Designing a nanobody against a bacterial DNA methyltransferase-family protein

The target is a bacterial methylated-DNA-[protein]-cysteine S-methyltransferase DNA binding domain-containing protein, possibly one domain of it: MSTSFFQRVKHIIKRIPKGKVATYGQIAELAGNHRAARQVAWILHSSSEKQSLPWHRVVNSQGEISLKPNHGYEVQKALLKKESIELDEDGHIDLNQYLWKPSMSKWHTEL

The binder starts as this nanobody of 126 residues: EVQLLESGGGLVQPGGSLRLSCAASGFTFSDDNMSWVRQAPGKGPEWVSGIMPDADETYYADSVQGRFTISRDNSKNTLYLQMNSLRAEDTAVYYCARHEDDDDDDDYDPIYGDSRGQGTLVTVSS

Modelled complex:
């Protein structure tokens, strides 16, 4: 086991395609621990990691931006709009349309 | 009620050390992930370090890796942050934060988690 959970999380986040989103729980499962969605949020909200990762492409399981108003919500919404990701009037992203669907076999062979 | 009480902050010179403590009550401390979050004056909050329930896995922001050590004592319901080689940019209010293992994300703050304390001020200044 040569790759830490955080290194796997960073790798997965960097590969979320433009125009798609992933959920915290999805990333945790892909990284090998389906119960670690909170730890995914930790990496995304470190100031140094936030600058290097496409953090705006990560949303909660309801398709919502988890960041609070005036604490990043508006920035994330604007970044998603630049990628033509539409939020409904209640601020929800249609995960049927926008959820990234990576091949699970690809991630199992990563390390 | 959930209570998180941070202590151990103070004024320290660059290169110095401090140890922060967080006393927890009102929940099963040993079941939850815990973290330290800091907020410098006039800036947004920044996650610093996190630790799993059984203390076997610890995580650090790049800005503190190698200088800070998170630990917990589940028998005393206490979270710790050992801060070494302190720098002026470490000046902030440090908060202890609780993260329930809950996947629904309804009322989850991705930075401050489900609960946090009132904070303890660390000032690094010559």
């Amino acid at each position: 086991m040569s790759t830490s959970f955080f290194q796997r999380v960073k790798h997965i986040i960097k590969r979320i395609p433009k125009g798609k989103v992933a959920t915290y729980g999805q990333i945790a499962e892909l990284a090998g621990n389906h119960r670690a969605a909170r730890q995914v949020a930790w990496i995304l909200h470190s100031s140094s990691e936030k600058q290097s990762l496409p953090w705006h492409r990560v949303v909660n399981s309801q398709g919502e931006i988890s960041l609070k108003p005036n604490h990043g919500y508006e920035v994330q919404k604007a970044l998603l709009k630049k990628e033509s990701i539409e939020l409904d009037e209640d601020g929800h992203i249609d995960l049927n349309q926008y959820l990234w669907k990576p091949s699970m076999s690809k991630w199992h062979t990563e390390l | 009620e959930v209570q998180l009480l941070e202590s151990g902050g103070g004024l320290v010179q660059p290169g110095g050390s401090l140890r922060l403590s967080c006393a927890a009550s009102g929940f099963t401390f040993s079941d939850d992930n815990m973290s330290w979050v800091r907020q410098a004056p006039g800036k947004g909050p920044e996650w610093v370090s996190g630790i799993m329930p059984d203390a076997d896995e610890t995580y650090y922001a790049d800005s503190v890796q190698g200088r800070f050590t998170i630990s917990r004592d589940n028998s005393k319901n206490t979270l710790y942050l050992q801060m070494n080689s302190l720098r002026a940019e470490d000046t902030a209010v440090y908060y202890c934060a609780r993260h329930e293992d809950d996947d629904d994300d309804d009322d989850y703050d991705p930075i401050y988690g489900d609960s946090r304390g009132q904070g303890t001020l660390v000032t690094v200044s010559s």

The site has a helical part, including target residues F6, Y24, R38, Q39, W42 and H45, and a loop part around S61 and S66. Numbering runs sequentially along each chain and follows no antibody scheme. Every structure and outcome here is a computed prediction, and none is a laboratory measurement. Each design makes substitutions in the template, our best binder so far, which changes only when a design improves on it.

1. Do H to F at position 99 and P to H at position 110 compromise binding? In the binder's CDR3 loop, H99 lies against target R38 and W42, hydrogen bonding to the latter, while P110 meets target H45 and S66. No, predicted binding matches the template's. F99 keeps both neighbours, suggesting that the hydrogen bond is dispensable, while H110 only grazes target K68.

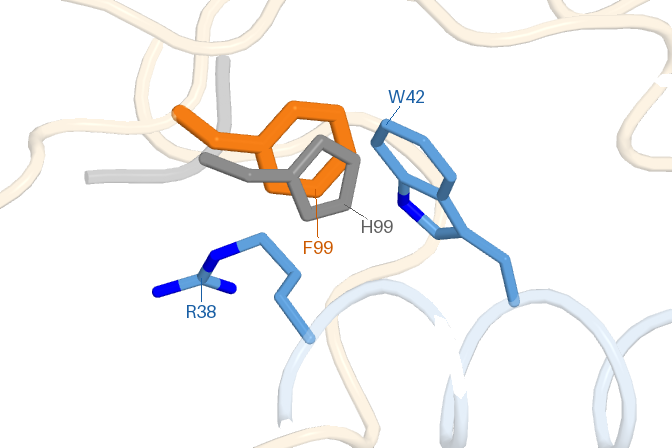
H to F at position 99 beside target R38 and W42, with the old side chain gray, the new one orange and target residues blue. Throughout, dashed lines are the polar contacts of just the one model drawn; only those that persist from model to model count as bonds in the text.

2. Do M to G at position 34, in CDR1, and G to A at position 50, in CDR2, weaken or strengthen binding? Both old residues just brush target W42. The pair weakens predicted binding, and no reliable pose emerges to explain why. Losing the methionine might loosen the nanobody's own core.

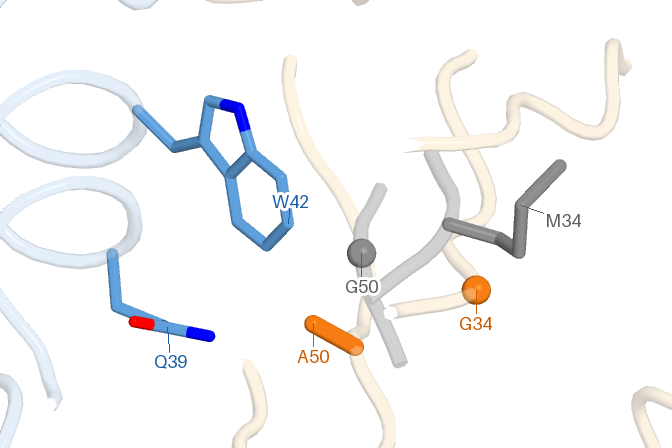
G to A at position 50 and M to G at position 34, with target Q39 and W42.

3. Binder N33 hydrogen bonds to target Q39 and rests on W42, D103 skims target H34 and A37, and D105 forms a salt bridge with target R38. Is the target held more firmly with N to L at position 33, D to A at 103 and D to E at 105? No, less firmly, in the prediction. The binder's placement is uncertain, so lost polar contacts are only a possible cause.

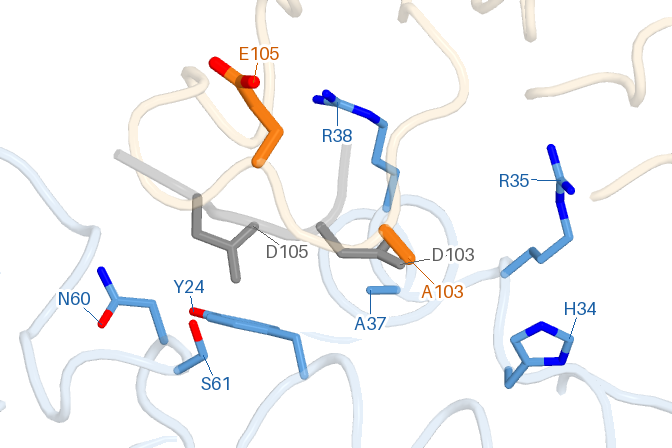
D to E at position 105 and D to A at position 103, with target H34, A37, R38 and S61.

4. How is recognition affected by A to G at position 55, which has no stable target contact, and Y to L at position 108, which leans on target R38? Modelled recognition looks essentially the same. G55 stays uninvolved and L108 touches target R38 and A41, so position 108 seems not to require an aromatic ring.

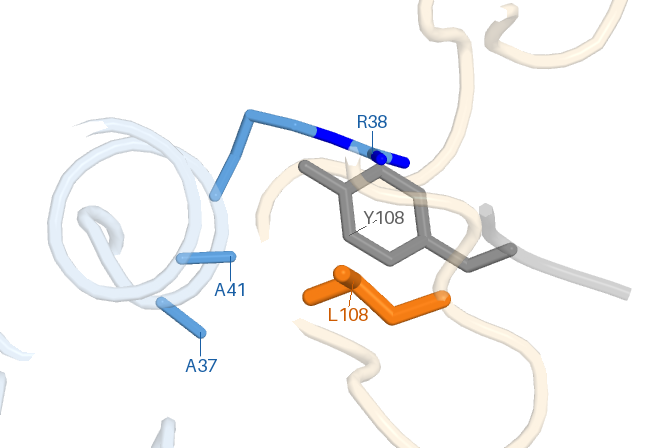
Y to L at position 108, with target A37, R38 and A41.

5. What happens with S to R at position 35, Y to W at 59, D to S at 104 and Y to G at 108? On the target, the first two old residues touch W42, with Y59 also reaching F6; D104 makes a backbone hydrogen bond to S61, and Y108 meets R38. Predicted binding goes down. No dependable pose results, though crowding around target W42 is one plausible reason.

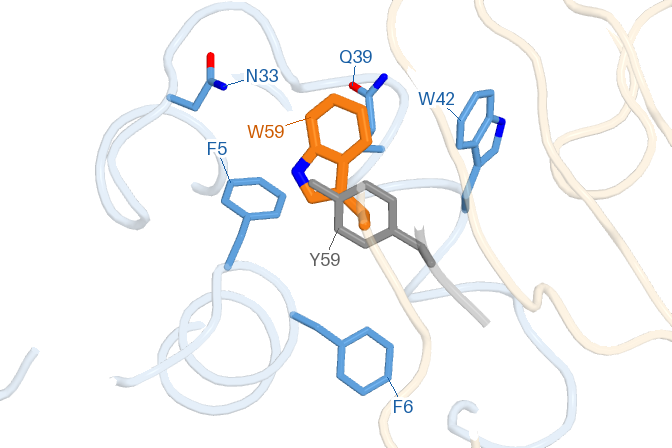
Y to W at position 59, with target F5, F6, Q39 and W42.

6. Is a design with N to Q at position 33, G to F at 50, D to L at 103 and Y to H at 108 worth making for tighter binding? Binder N33 engages target Q39 and W42, Y108 engages target R38, and G50 and D103 make only glancing contact. No, it is predicted to bind far worse. Without a trustworthy pose, the contacts cannot tell us which substitution matters.

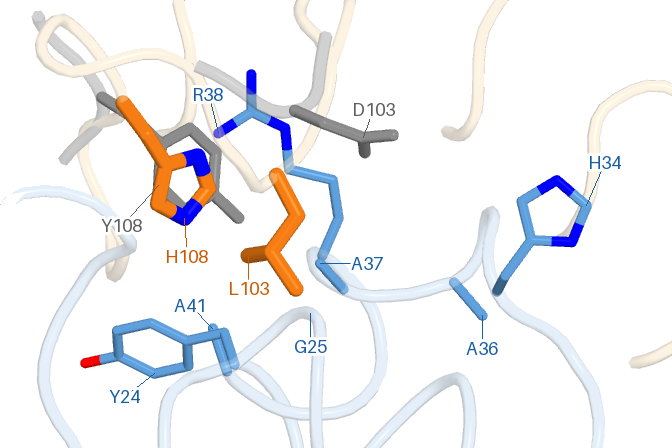
D to L at position 103 and Y to H at position 108, laid onto the template's pose, with target Y24, H34, A37 and R38.

7. Do Y to M at position 108 and Y to D at position 112 compromise binding? Binder Y108 rests on target R38, and Y112 has no consistent partner. No, predicted binding improves, and this design becomes the template. M108 fits against target Y24, A37 and R38, while D112 forms a salt bridge with target K68. A flexible hydrophobic chain and a complementary charge may both help, but they arrive together. Elsewhere, binder Y59 gains target I43, and H99 loses its packing on target W42.

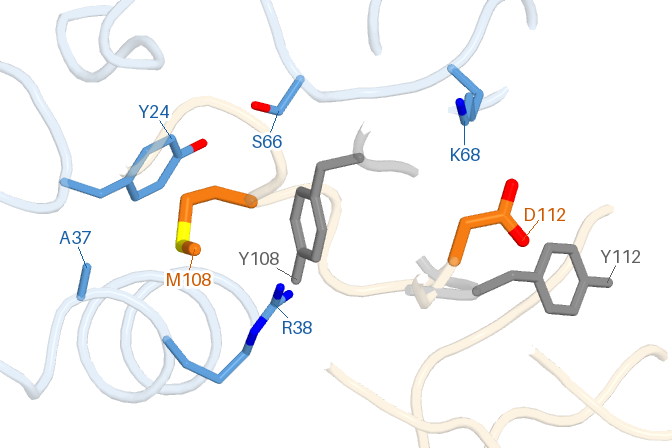
Y to M at position 108 and Y to D at position 112, with the old binder laid onto the new pose beside target Y24, A37, R38 and K68.

8. Binder H99 now touches and hydrogen bonds to target R38, and D105 does likewise with target Y24, G25 and S61. Do H to Y at position 99 and D to G at position 105 weaken or strengthen binding? Neither; predicted binding is steady, and the template stays. Y99 contacts target R38 and W42, while G105 hardly reaches N60 and S61. A gain may offset a loss, or neither may matter much.

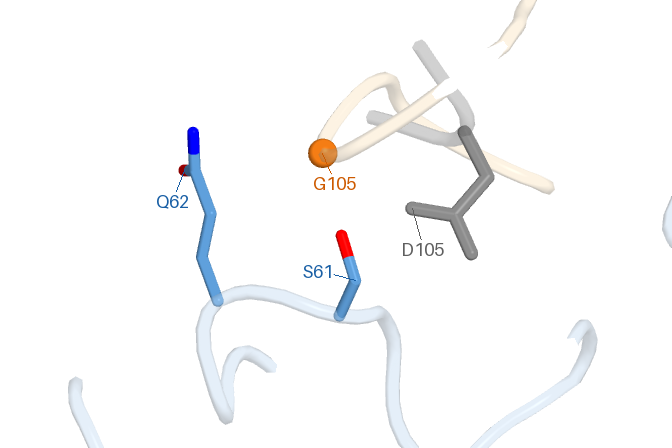
D to G at position 105, with the old binder laid onto the new pose beside target S61 and Q62.

9. Suppose H to Y at position 99 and D to G at 105 come with A to G at 55 and I to L at 111, two positions lacking stable target contacts. Is the target bound more firmly? Yes, it is predicted to be, and all four enter the template. L111 reaches target H45 and H71, while binder M108 adds target A41 and D109 adds target L67. Positions 55 and 111 distinguish this from design 8. Leucine's shape may suit the histidines, though it is not tested alone.

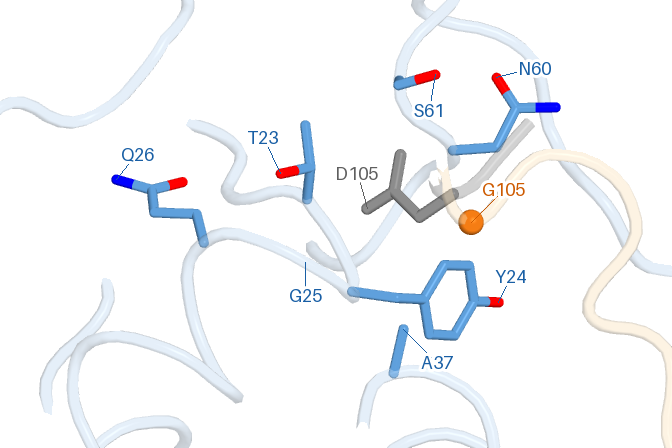
D to G at position 105, with target Y24, G25, N60 and S61.

10. What do N to D at position 33, D to R at 106 and M to Q at 108 do to recognition? Binder N33 contacts target R38, Q39 and W42; D106 hydrogen bonds to target N60, S61 and S66; M108 covers target Y24, A37, R38 and A41. Modelled recognition suffers. D33 and R106 form salt bridges with target R38 and E64 respectively, but Q108 retains only Y24. Lost hydrophobic packing may outweigh the new charge pairs.

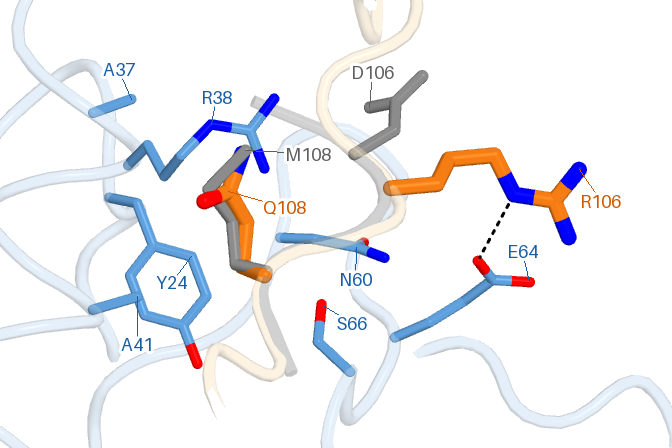
M to Q at position 108 and D to R at position 106, with target Y24, A37, R38 and E64.

11. What happens with M to L at position 52, M to V at 108, P to Y at 110 and L to H at 111? On the target, the old residues respectively touch Q39; the Y24 patch; A41, W42 and H45; and H45 and H71. Predicted binding falls sharply. L52 keeps its partner, but V108 loses target A41, Y110 trades target W42 for L67, and H111 makes only faint contact. A poorer CDR3 fit is a likely explanation.

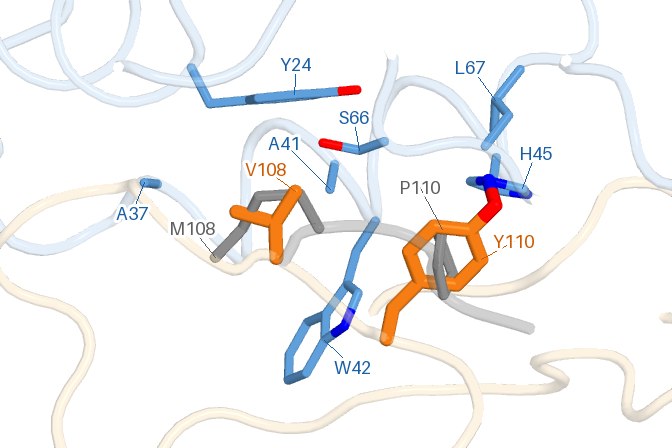
M to V at position 108 and P to Y at position 110, with target Y24, A41, W42, H45 and L67.

12. Would M to L at position 34, Y to D at 59, D to N at 104 and L to G at 111 be worth synthesizing? Binder M34 grazes target W42, Y59 spans target F6, Q39, W42 and I43, D104 bonds to target S61, and L111 meets target H45 and H71. No, binding is expected to be much worse. The pose is unresolved, but putting a charge against a largely hydrophobic patch could be costly.

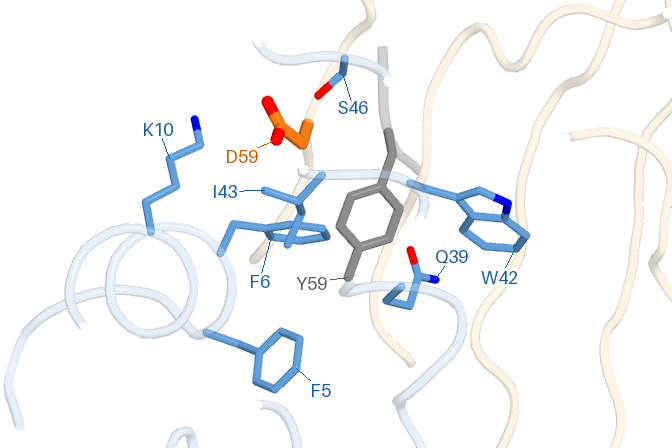
Y to D at position 59, with target F6, Q39, W42 and I43.

13. Binder D109 lies against target L67, K68 and H71, hydrogen bonding to H71 and the K68 backbone, while P110 and L111 share target H45. Do D to G at position 109, P to A at 110 and L to V at 111 compromise binding? Yes, in the prediction they do. The pose shifts: G109 and A110 offer only backbone hydrogen bonds, to target S66 and R38, and V111 keeps H45. The smaller residues probably cover less surface and leave the loop more flexible.

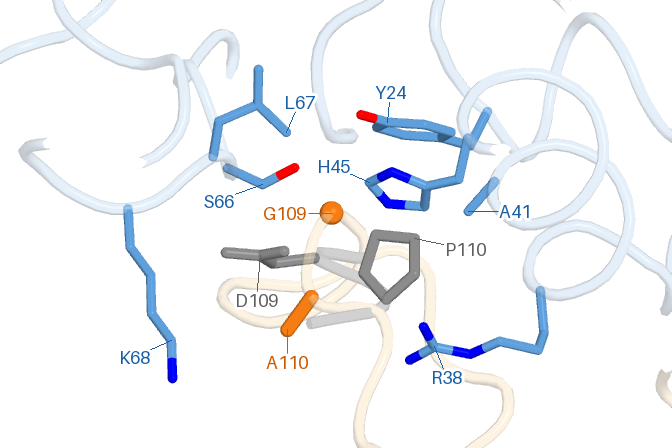
D to G at position 109 and P to A at position 110, with target R38, H45, S66, L67 and K68.

14. Do I to P at position 51, M to Y at 52 and P to A at 110 weaken or strengthen binding? Binder I51 brushes target W42, M52 touches target Q39, and P110 sits on target A41, W42 and H45. They greatly weaken predicted binding. No credible pose shows why, although proline could disrupt the strand leading into CDR2.

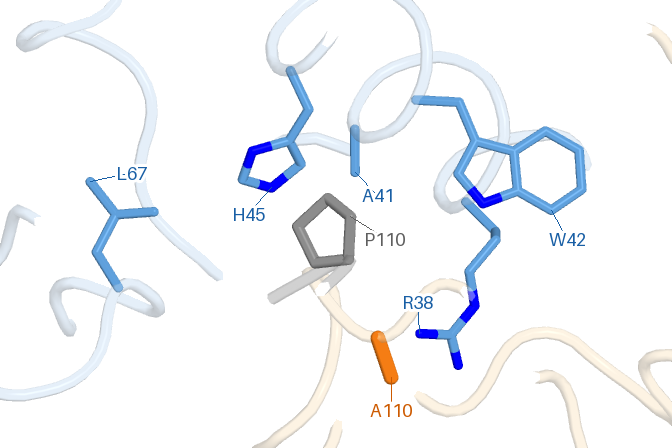
P to A at position 110, with target A41, W42 and H45.

15. Is the target held more firmly after Y to W at position 99, which meets target R38 and W42, and D to Q at position 109, which engages target L67, K68 and H71? No, the computed hold is less firm. W99 keeps both partners, but Q109 merely touches K68, and in a shifted pose binder Y59 and P110 leave target W42. Either the lost hydrogen bonds or the bulkier ring could be responsible.

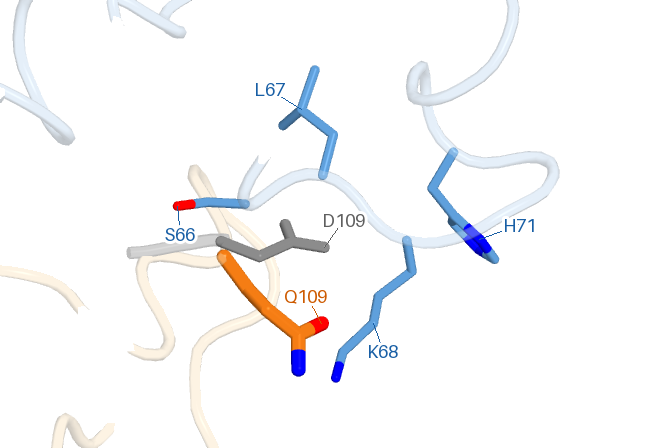
D to Q at position 109, with target S66, L67, K68 and H71.

16. How does recognition respond to N to D at position 33, D to T at 106 and D to N at 107? Binder N33 contacts target R38, Q39 and W42, D106 bonds to target N60, S61 and S66, and D107 bonds to target R38 and pairs with K68. Modelled recognition improves, giving a new template. D33 keeps those contacts and adds a salt bridge to R38, T106 preserves backbone bonds to N60 and S66, and N107 makes little contact. The new charge pair may help, but D33 also appears in design 10, so it is no guarantee.

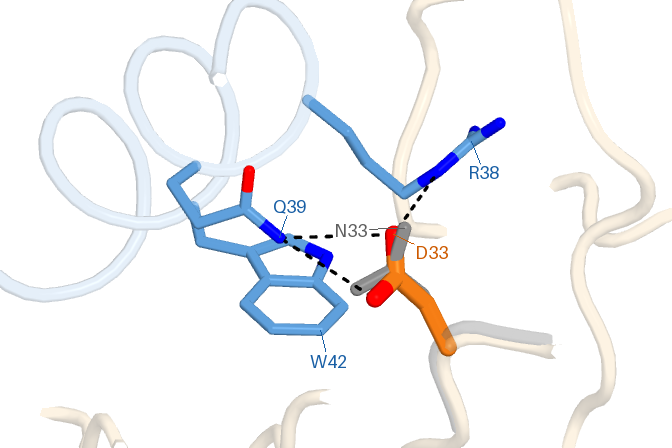
N to D at position 33, with target R38, Q39 and W42.

17. What happens with G to E at position 50, D to G at 109, P to N at 110 and L to F at 111? Binder G50 skims target W42, D109 holds the target's K68 loop, P110 meets its W42 helix, and L111 touches its H71. Predicted binding drops steeply, and the binder sits differently. E50 bonds to target Q39 and F111 finds W42 and H45, but G109 and N110 lose the old packing, which the new contacts apparently cannot replace.

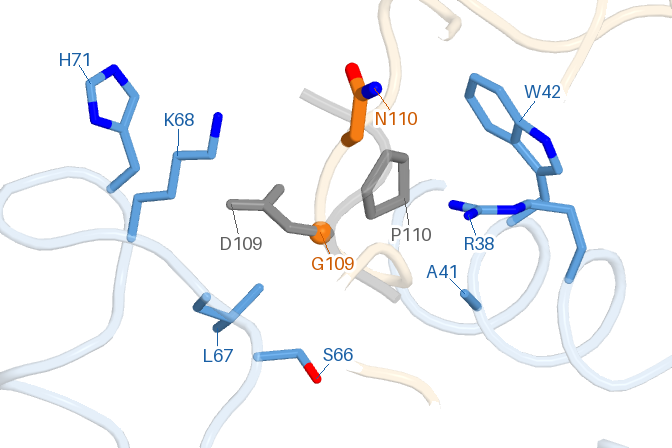
D to G at position 109 and P to N at position 110, with target R38, W42, S66, K68 and H71.

18. Is it worth making T to L at position 106, N to Y at 107, M to G at 108 and D to Y at 112? Binder T106 bonds to target N60 and S66, N107 grazes target R38 and S66, M108 fills the target's Y24 patch, and D112 pairs with target K68. No, predicted binding is far worse. In a shifted pose, L106 reaches target Y24 and R38, and Y107 reaches Q62. Losing both the methionine packing and the salt bridge probably outweighs these gains.

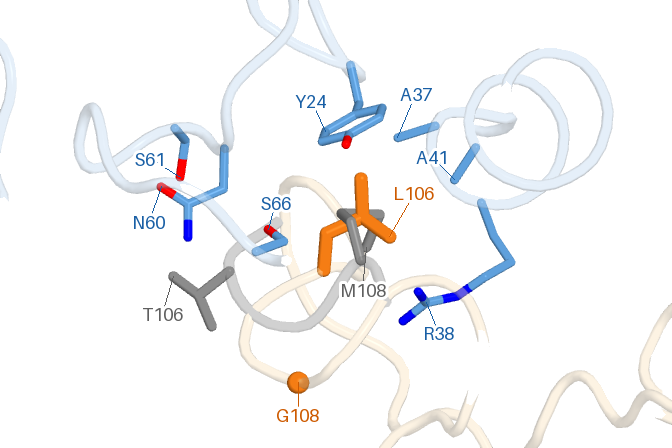
T to L at position 106 and M to G at position 108, with target Y24, A37, R38, N60 and S66.

The best overall is design 16, which carries forward the substitutions of designs 7 and 9. It is predicted to bind far better than the starting nanobody, with moderate confidence in its modelled interface.

Its sequence is: EVQLLESGGGLVQPGGSLRLSCAASGFTFSDDDMSWVRQAPGKGPEWVSGIMPDGDETYYADSVQGRFTISRDNSKNTLYLQMNSLRAEDTAVYYCARYEDDDDGTNMDPLDGDSRGQGTLVTVSS

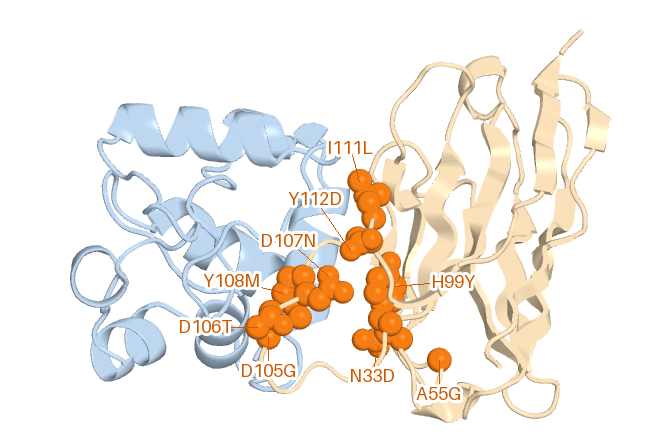
The whole final complex, with the target pale blue, the binder pale orange and side chains that differ from the start as orange spheres.

So what does this target want from a binder? On its helical face, the predictions favor aromatic and hydrophobic packing: binder Y59 against target F6, W42 and I43, framework W47 against W42 and H45, a ring such as tyrosine at position 99 against R38 and W42, and proline at 110 against A41, W42 and H45. At binder position 108, they favor a flexible hydrophobic chain such as methionine across target Y24, A37 and R38.

Around that packing, they favor well-placed acids: binder D33 facing target R38, D112 facing K68, and D109 hydrogen bonding to H71 and the K68 backbone, with leucine at 111 alongside. Binder positions 104 to 106 meet target N60, S61 and S66 through the backbone, and positions 105 to 107 can do without their negative charges.

The predictions disfavor designs that put glycine or polar residues at 108, replace Y59, D109 or P110, or add a side chain at G50. These substitutions all come in combination with others, so each warning is an inference from the pattern.